Researcher: The target is the transcriptional antiterminator Rof from Campylobacterales: MDKKYTPVPCAFYDEFEVAAVKGQICEIVYLENDVEKIIKSKIINLQTKDKEEFVILENNQKIRLDFIQLFNGESPKNKKYC

The starting nanobody is: AVQLQASGGGFVQPGGSLRLSCAASGFTFSDYTFGWFRQAPGKEREFVSAILKRGGTTYYADSVKGRFTISRDNSKNTVYLQMNSLRAEDTATYYCAAWRKLYGVDGELRWYWGQGTQVTVSS

The predicted pose of the binder on its target:
């Protein structure tokens, strides 16, 4: 069951955008079916679909931004909203 | 049509300086994030620097921090890369790129690339 998308702080979004541009290998801790998972991957692009925002990983996996708990060790809760 | 033209490359001795320019046309300049990338022969293109639309926040690759400065001049639709303390390993073709998020529209980030300008750092 997917929750309604809650936009992430813009400072958090900007980090994904920059990481994709940099070709950086990122550590992403995210929830999938309420289970915490960890993946290390480059972000190959960002996508918006039906007002939901996603990162696209090297294996073409998409992760909706509001399921991401930590990005390179940083929590979205520590980021400023716009 | 979106066009980006990088210029300002050349030959320079180690320790020298160059300023690259990236002239942009065909879009609303202030809506875009800009970046500089470089590619040496036989290597993949690598990130050098970016300047975000929002707040003008800047980012740098670790290898260039403290030596390179990215800036933008919205009145001239131009992005600059000031390169100081140049080293032989900075030798590459330098490219500028632009991108933005498509607000209110489904899709992925759109990337626009300019033609490169050669920087050669040699004794």
């Amino acid at each position: 069951m997917d929750k309604k998308y809650t936009p992430v702080p813009c400072a958090f979004y900007d980090e994904f955008e920059v990481a994709a541009v940099k070709g950086q290998i990122c550590e992403i801790v995210y929830l999938e079916n309420d289970v915490e998972k960890i993946i290390k991957s480059k972000i190959i692009n960002l996508q918006t679909k039906d007002k939901e925002e996603f990162v696209i990983l090297e294996n073409n996996q998409k992760i909706r931004l509001d399921f991401i708990q930590l990005f390179n060790g940083e929590s979205p809760k520590n980021k400023k909203y716009c | 049509a979106v066009q980006l033209q990088a210029s300002g490359g050349g030959f320079v001795q180690p320790g020298g300086s160059l300023r690259l320019s990236c002239a942009a046309s065909g879009f609303t300049f202030s809506d875009y994030t800009f970046g500089w990338f470089r590619q040496a022969p036989g290597k993949e293109r690598e990130f050098v620097s970016a300047i975000l639309k929002r707040g003008g926040t800047t980012y740098y690759a670790d290898s260039v921090k403290g030596r390179f400065t990215i800036s933008r001049d919205n009145s001239k639709n131009t992005v600059y890369l000031q390169m100081n303390s140049l080293r032989a390993e900075d030798t590459a073709t330098y490219y500028c790129a632009a991108w933005r998020k498509l607000y209110g529209v489904d899709g992925e980030l759109r990337w626009y690339w300019g033609q490169g300008t050669q920087v050669t750092v040699s004794s």

Modeller: All structures and binding effects here are computed, not measured.

Researcher: True or false: D106L strengthens binding to Rof.

Modeller: False; predicted binding is essentially unchanged, so the start remains the baseline. In the binder's CDR3, Asp106 hydrogen-bonds to the backbone of Rof's Asp50, despite their like charges. Leucine removes both bond and repulsion, perhaps an even trade, and rests against Rof's Gln47 and Lys49.

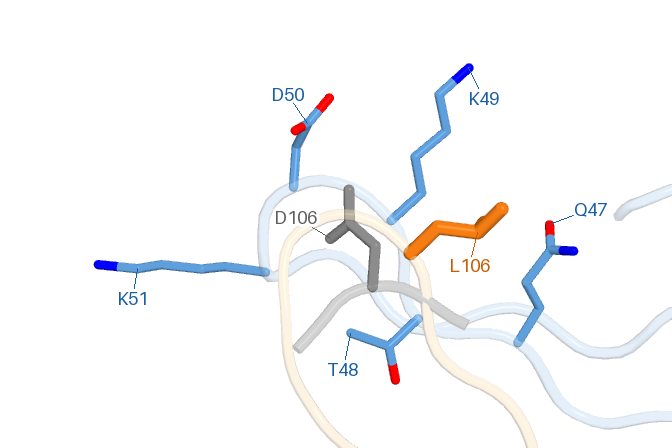
D106L beside Rof's Gln47 to Lys51, with the old side chain gray, the new orange and target residues blue. Here and below, any dashes link polar atoms that lie close in one sampled model; the text counts only contacts that most of the models share.

Researcher: Judge D106R+G107K: does binding drop?

Modeller: Yes, it is predicted to drop. Binder Gly107 pairs its backbone with Rof's Thr48. The variant has no reliable pose, so repulsion between its added positive charges and Rof's Lys49 is only a guess.

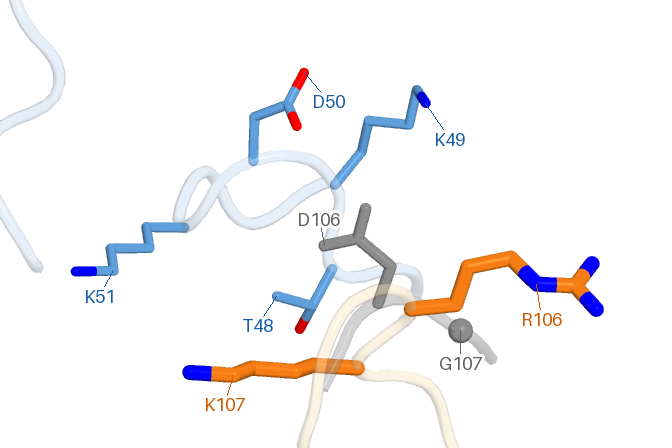
D106R+G107K laid onto the earlier pose, near Rof's Thr48 to Lys51.

Researcher: My colleague thinks D106L+W111N binds more poorly than the baseline. Is that true?

Modeller: No, modelled binding is comparable, and the baseline stays. Asparagine loses the contact of CDR3's Trp111 with Rof's Val21, but the pose shifts and binder Leu106 reaches Rof's Ala20 and Val21, possibly compensating.

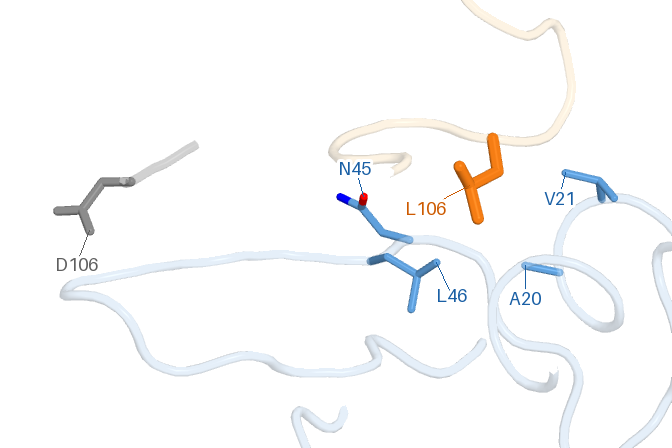
D106L near Rof's Ala20 and Val21, with the old binder laid onto the new pose.

Researcher: Does D106K strengthen or weaken the complex?

Modeller: It weakens the predicted complex, leaving no trustworthy pose. Since leucine is tolerated here, the likely problem is a positive charge near Rof's Lys49, rather than the loss of aspartate.

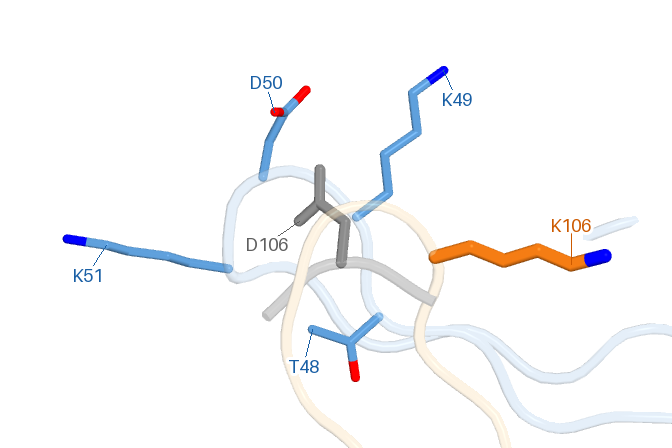
D106K with Rof's Thr48 to Lys51.

Researcher: True or false: L102P strengthens binding.

Modeller: True, predicted binding improves, and this becomes the baseline. CDR3's Leu102 has no stable contact and proline only grazes Rof's Thr48, so contacts explain little. Proline may stiffen the loop in a useful shape.

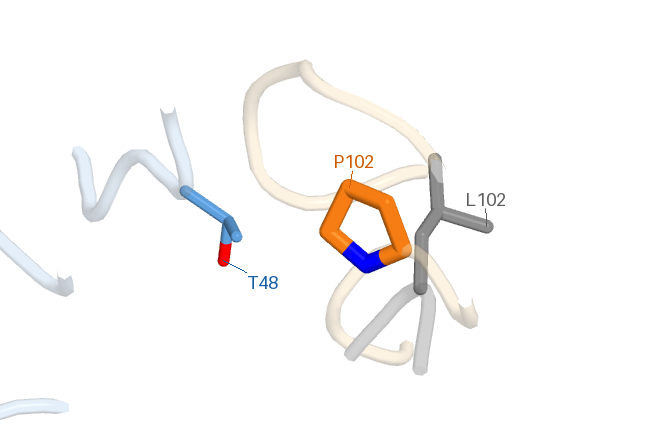
L102P beside Rof's Thr48.

Researcher: Judge K101S+W111L: does binding drop?

Modeller: No, computed binding climbs, and both swaps are kept. At CDR3 position 101, serine trades lysine's contact with Rof's Tyr13 and salt bridge to Glu53 for a hydrogen bond to Glu17. Binder Leu111 still covers Rof's Val21, while Pro102 gains a backbone bond to Rof's Thr48. Neither swap can take sole credit.

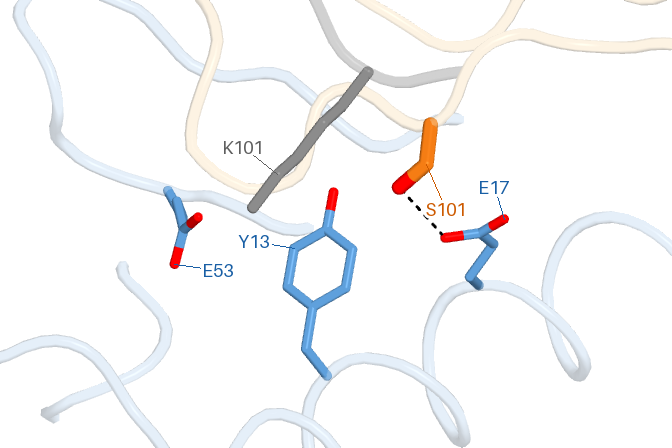
K101S with Rof's Tyr13, Glu17 and Glu53.

Researcher: Is S101Y+Y103W a poorer binder than the baseline, as my colleague suspects?

Modeller: Yes, the prediction agrees. Binder Tyr101 lies against Rof's Tyr13 and Glu53 but loses the bond to Glu17. Nearby in CDR3, Trp103 merely brushes Rof's Glu53, whereas tyrosine sits against its Cys10 and Tyr13. The added bulk may unseat the loop.

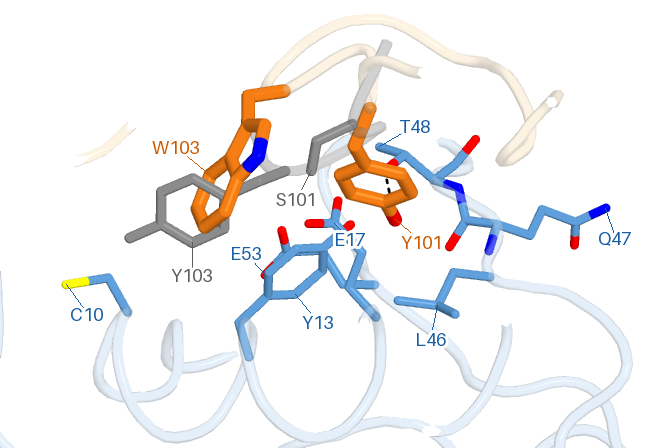
S101Y+Y103W among Rof's Cys10, Tyr13, Glu17 and Glu53.

Researcher: Does T33N+G55E strengthen or weaken the complex?

Modeller: It strengthens the modelled complex and becomes the baseline. In CDR1, Thr33 hardly reaches Rof's Glu17, whereas asparagine's amide donates a hydrogen bond to it. CDR2 position 55 has no lasting contact either way. The new bond is a plausible cause, though the swaps are not separated.

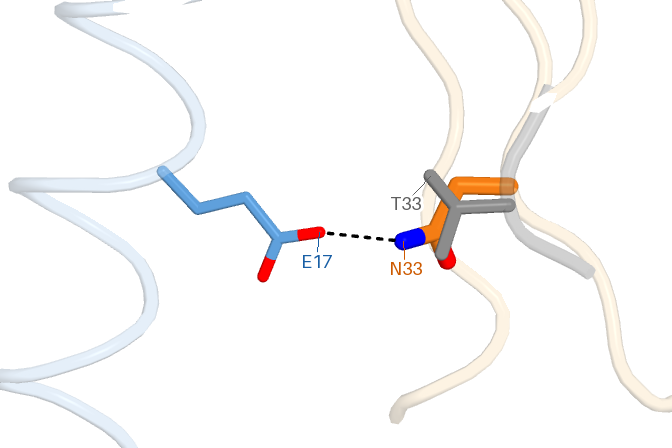
T33N beside Rof's Glu17.

Researcher: True or false: L52D+P102F+L111F strengthens binding.

Modeller: False; predicted binding gets weaker. CDR2's Leu52 rests on Rof's Asp14 and Val18, and aspartate loses both, perhaps through charge repulsion. Binder Phe102 gives up proline's contacts with Rof's Leu46 and Thr48, while Phe111 stays on Rof's Val21.

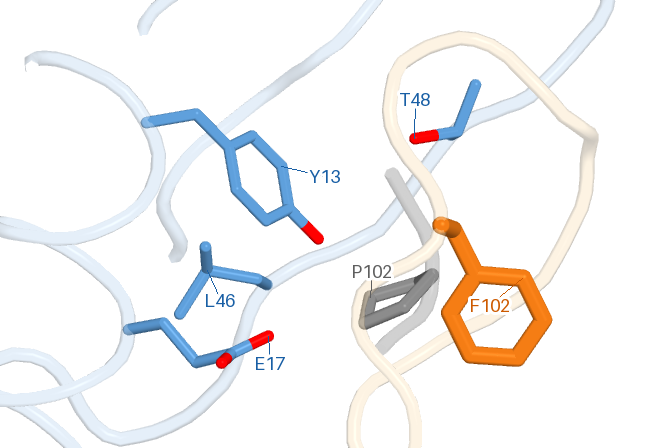
P102F with Rof's Tyr13, Leu46 and Thr48.

Researcher: Judge N33S+S101R+D106P: does binding drop?

Modeller: Yes, computed binding drops. Binder Ser33 keeps its bond to Rof's Glu17, but Arg101 loses its own and leans on Rof's Tyr13, which binder Tyr103 leaves. Pro106 also forfeits aspartate's bonds to the backbone of Rof's Asp50 and Lys51.

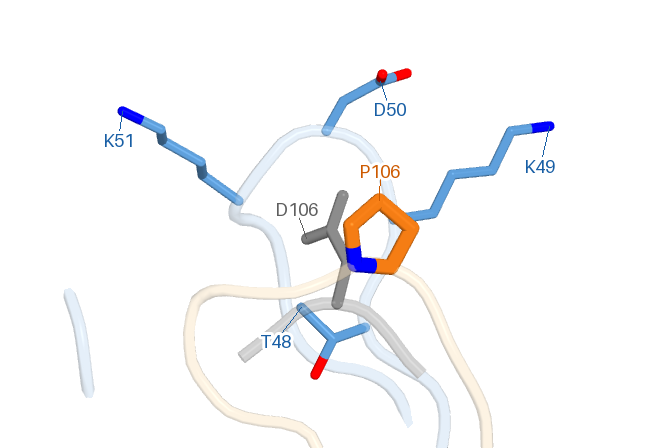
D106P beside Rof's Thr48 to Lys51.

Researcher: My colleague expects Y59H+W99K to bind more poorly than the baseline. Your opinion?

Modeller: The prediction sides with your colleague. CDR2's His59 still meets Rof's Val18. CDR3's Trp99, however, bonds to Rof's Glu17 and covers Val21, whereas lysine turns toward Ala20 and Asn45 in a shifted pose. The indole ring may help anchor the binder.

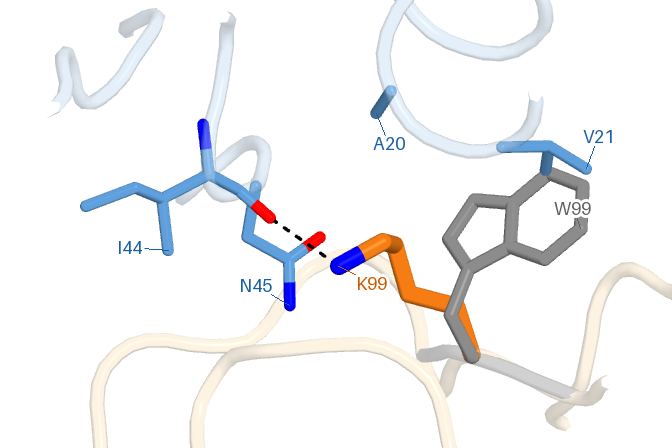
W99K near Rof's Ala20, Val21, Ile44 and Asn45, with the old binder laid onto the new pose.

Researcher: Does S101F+G107H strengthen or weaken the complex?

Modeller: It greatly weakens the predicted complex. Binder Phe101 exchanges the bond to Rof's Glu17 for contact with Tyr13, and binder Pro102 and Tyr103 lose their backbone bonds to the target. His107 keeps the pairing with Rof's Thr48, though replacing glycine could strain the loop.

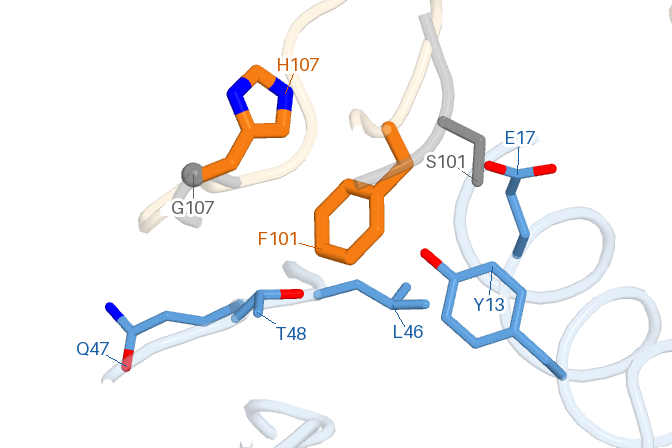
S101F+G107H with Rof's Tyr13, Glu17 and Thr48.

Researcher: True or false: K53S+G56D strengthens binding.

Modeller: False; modelled binding is essentially unchanged, and the baseline stands. Neither CDR2 position engages Rof consistently before or after, which probably explains the tolerance.

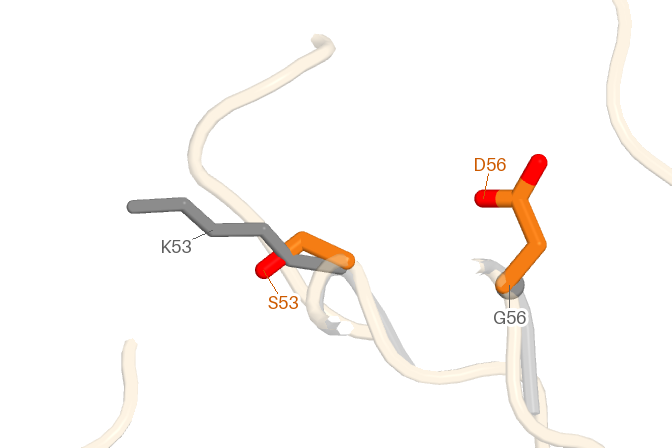
K53S+G56D, with no target residue close enough to draw.

Researcher: Judge L52Y: does binding drop?

Modeller: Yes, it is predicted to drop. Tyrosine keeps leucine's contacts with Rof's Asp14 and Val18 and adds a hydrogen bond to Glu17, but binder Asn33 loses its bond to that glutamate. The larger ring may disturb its neighbours more than it helps.

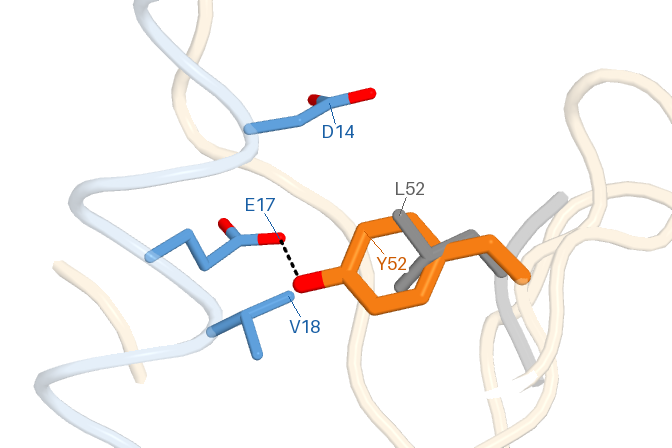
L52Y with Rof's Asp14, Glu17 and Val18.

Researcher: Is it true, as my colleague thinks, that R54F+Y59R+V105S binds more poorly than the baseline?

Modeller: Yes, computed binding is weaker. In CDR2, Phe54 still touches Rof's Cys10 and Cys82 but cannot form arginine's salt bridge to Asp14. A new bridge from binder Arg59 to Rof's Glu15 apparently fails to compensate. CDR3 position 105 only skims Rof's Thr48 either way.

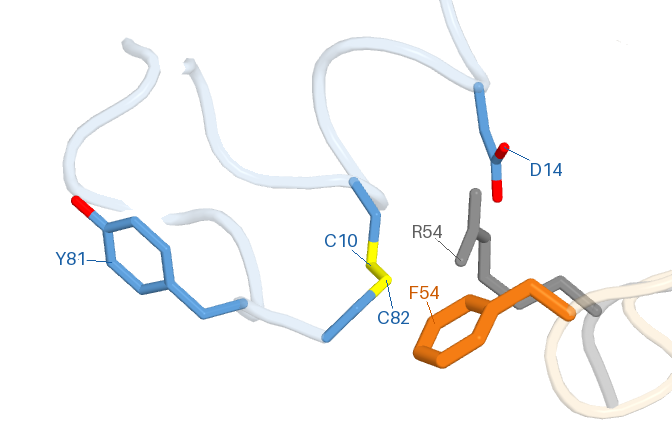
R54F with Rof's Cys10, Asp14, Tyr81 and Cys82.

Researcher: Does Y103R+V105T+D106P strengthen or weaken the complex?

Modeller: It strengthens the predicted complex, and all three swaps enter the baseline. Binder Arg103 keeps tyrosine's backbone bond to Rof's Tyr13, adding a salt bridge to Glu53 and a bond to Val8's backbone. Binder Thr105 and Pro106 only graze Rof's Thr48, although proline removes the like charge near Asp50. Arginine looks influential, but no variant isolates it.

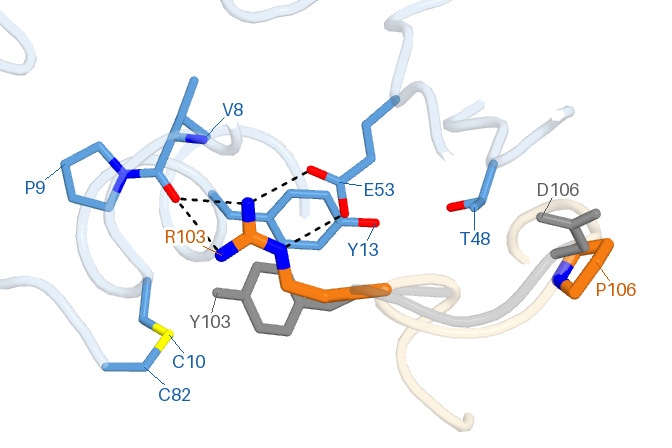
Y103R+D106P with Rof's Val8, Tyr13, Thr48 and Glu53.

Researcher: True or false: R54M+R103F strengthens binding.

Modeller: False; modelled binding gets far weaker. The salt bridges to Rof's Asp14 and Glu53 both vanish. Binder Met54 finds no stable partner, and although Phe103 lies against Rof's Cys10 and Tyr13, nonpolar contact seems a poor substitute for charge pairing here.

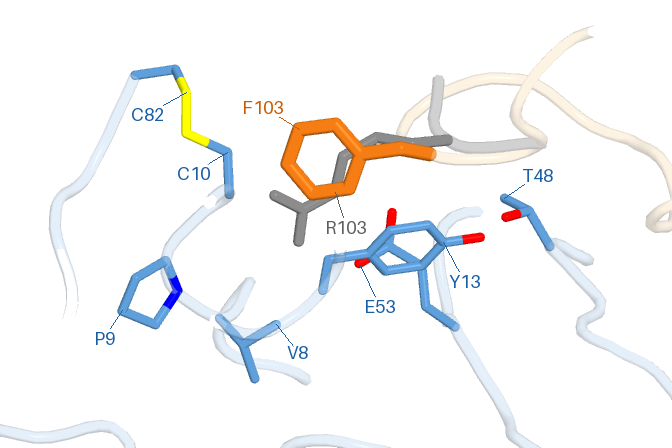
R103F with Rof's Val8, Cys10, Tyr13 and Glu53.

Researcher: Judge Y59F+L109N: does binding drop?

Modeller: Yes, predicted binding drops. Binder Phe59 stays on Rof's Val18 but lacks the hydroxyl that now bonds to Glu15. CDR3's Asn109 preserves the backbone bonds to Rof's Asn45 and Leu46, though a polar side chain may suit that spot less well. Either swap could be responsible.

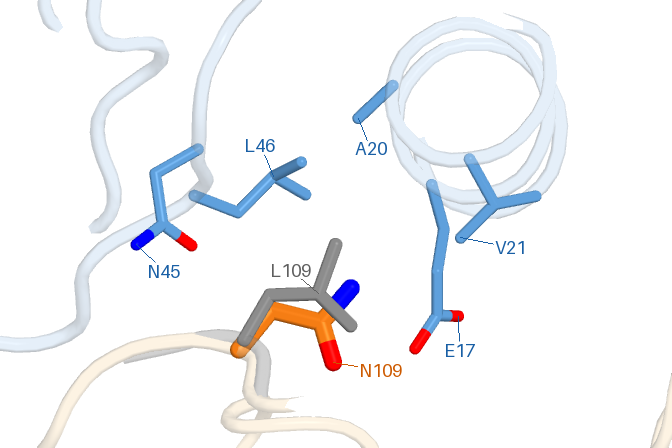
L109N with Rof's Ala20, Val21, Asn45 and Leu46.

Researcher: Which variant is best overall?

Modeller: The one carrying T33N+G55E+K101S+L102P+Y103R+V105T+D106P+W111L. It is predicted to bind far better than the start, with a confidently modelled interface. Its sequence is: AVQLQASGGGFVQPGGSLRLSCAASGFTFSDYNFGWFRQAPGKEREFVSAILKREGTTYYADSVKGRFTISRDNSKNTVYLQMNSLRAEDTATYYCAAWRSPRGTPGELRLYWGQGTQVTVSS

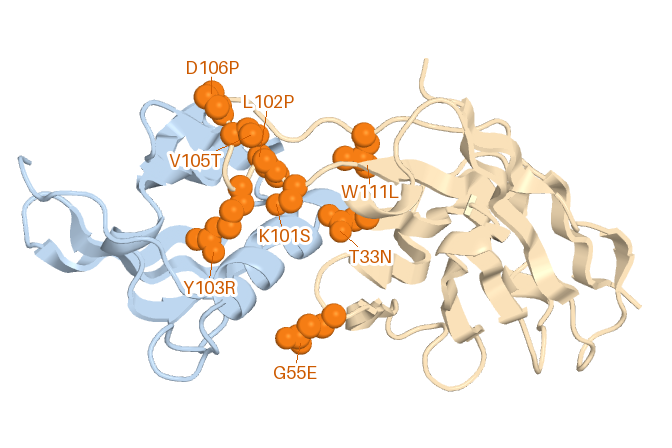
The final complex, with Rof pale blue, the binder pale orange and side chains that differ from the start as orange spheres.

Researcher: What does Rof want from a binder?

Modeller: The predictions favor partners for its acidic residues: binder Arg54 for Rof's Asp14, Arg103 for its Glu53, Tyr59 for its Glu15, and the hydrogen-bond donors Asn33, Trp99 and Ser101 around its Glu17. They also favor nonpolar cover for that helix, with binder Leu52 and Tyr59 on Rof's Val18, and Trp99, Leu111 and the framework's Phe37 and Phe47 around its Val21. In CDR3, Pro102, Gly107 and Leu109 use their backbones to hold Rof's strand from Asn45 to Thr48, helped by the side chain of binder Glu108.

The predictions disfavor positive charge at binder position 106 and tyrosine at 52. Combined swaps also caution, less directly, against large side chains at 101, aspartate at 52, and replacing Trp99, Gly107 or either salt-bridging arginine.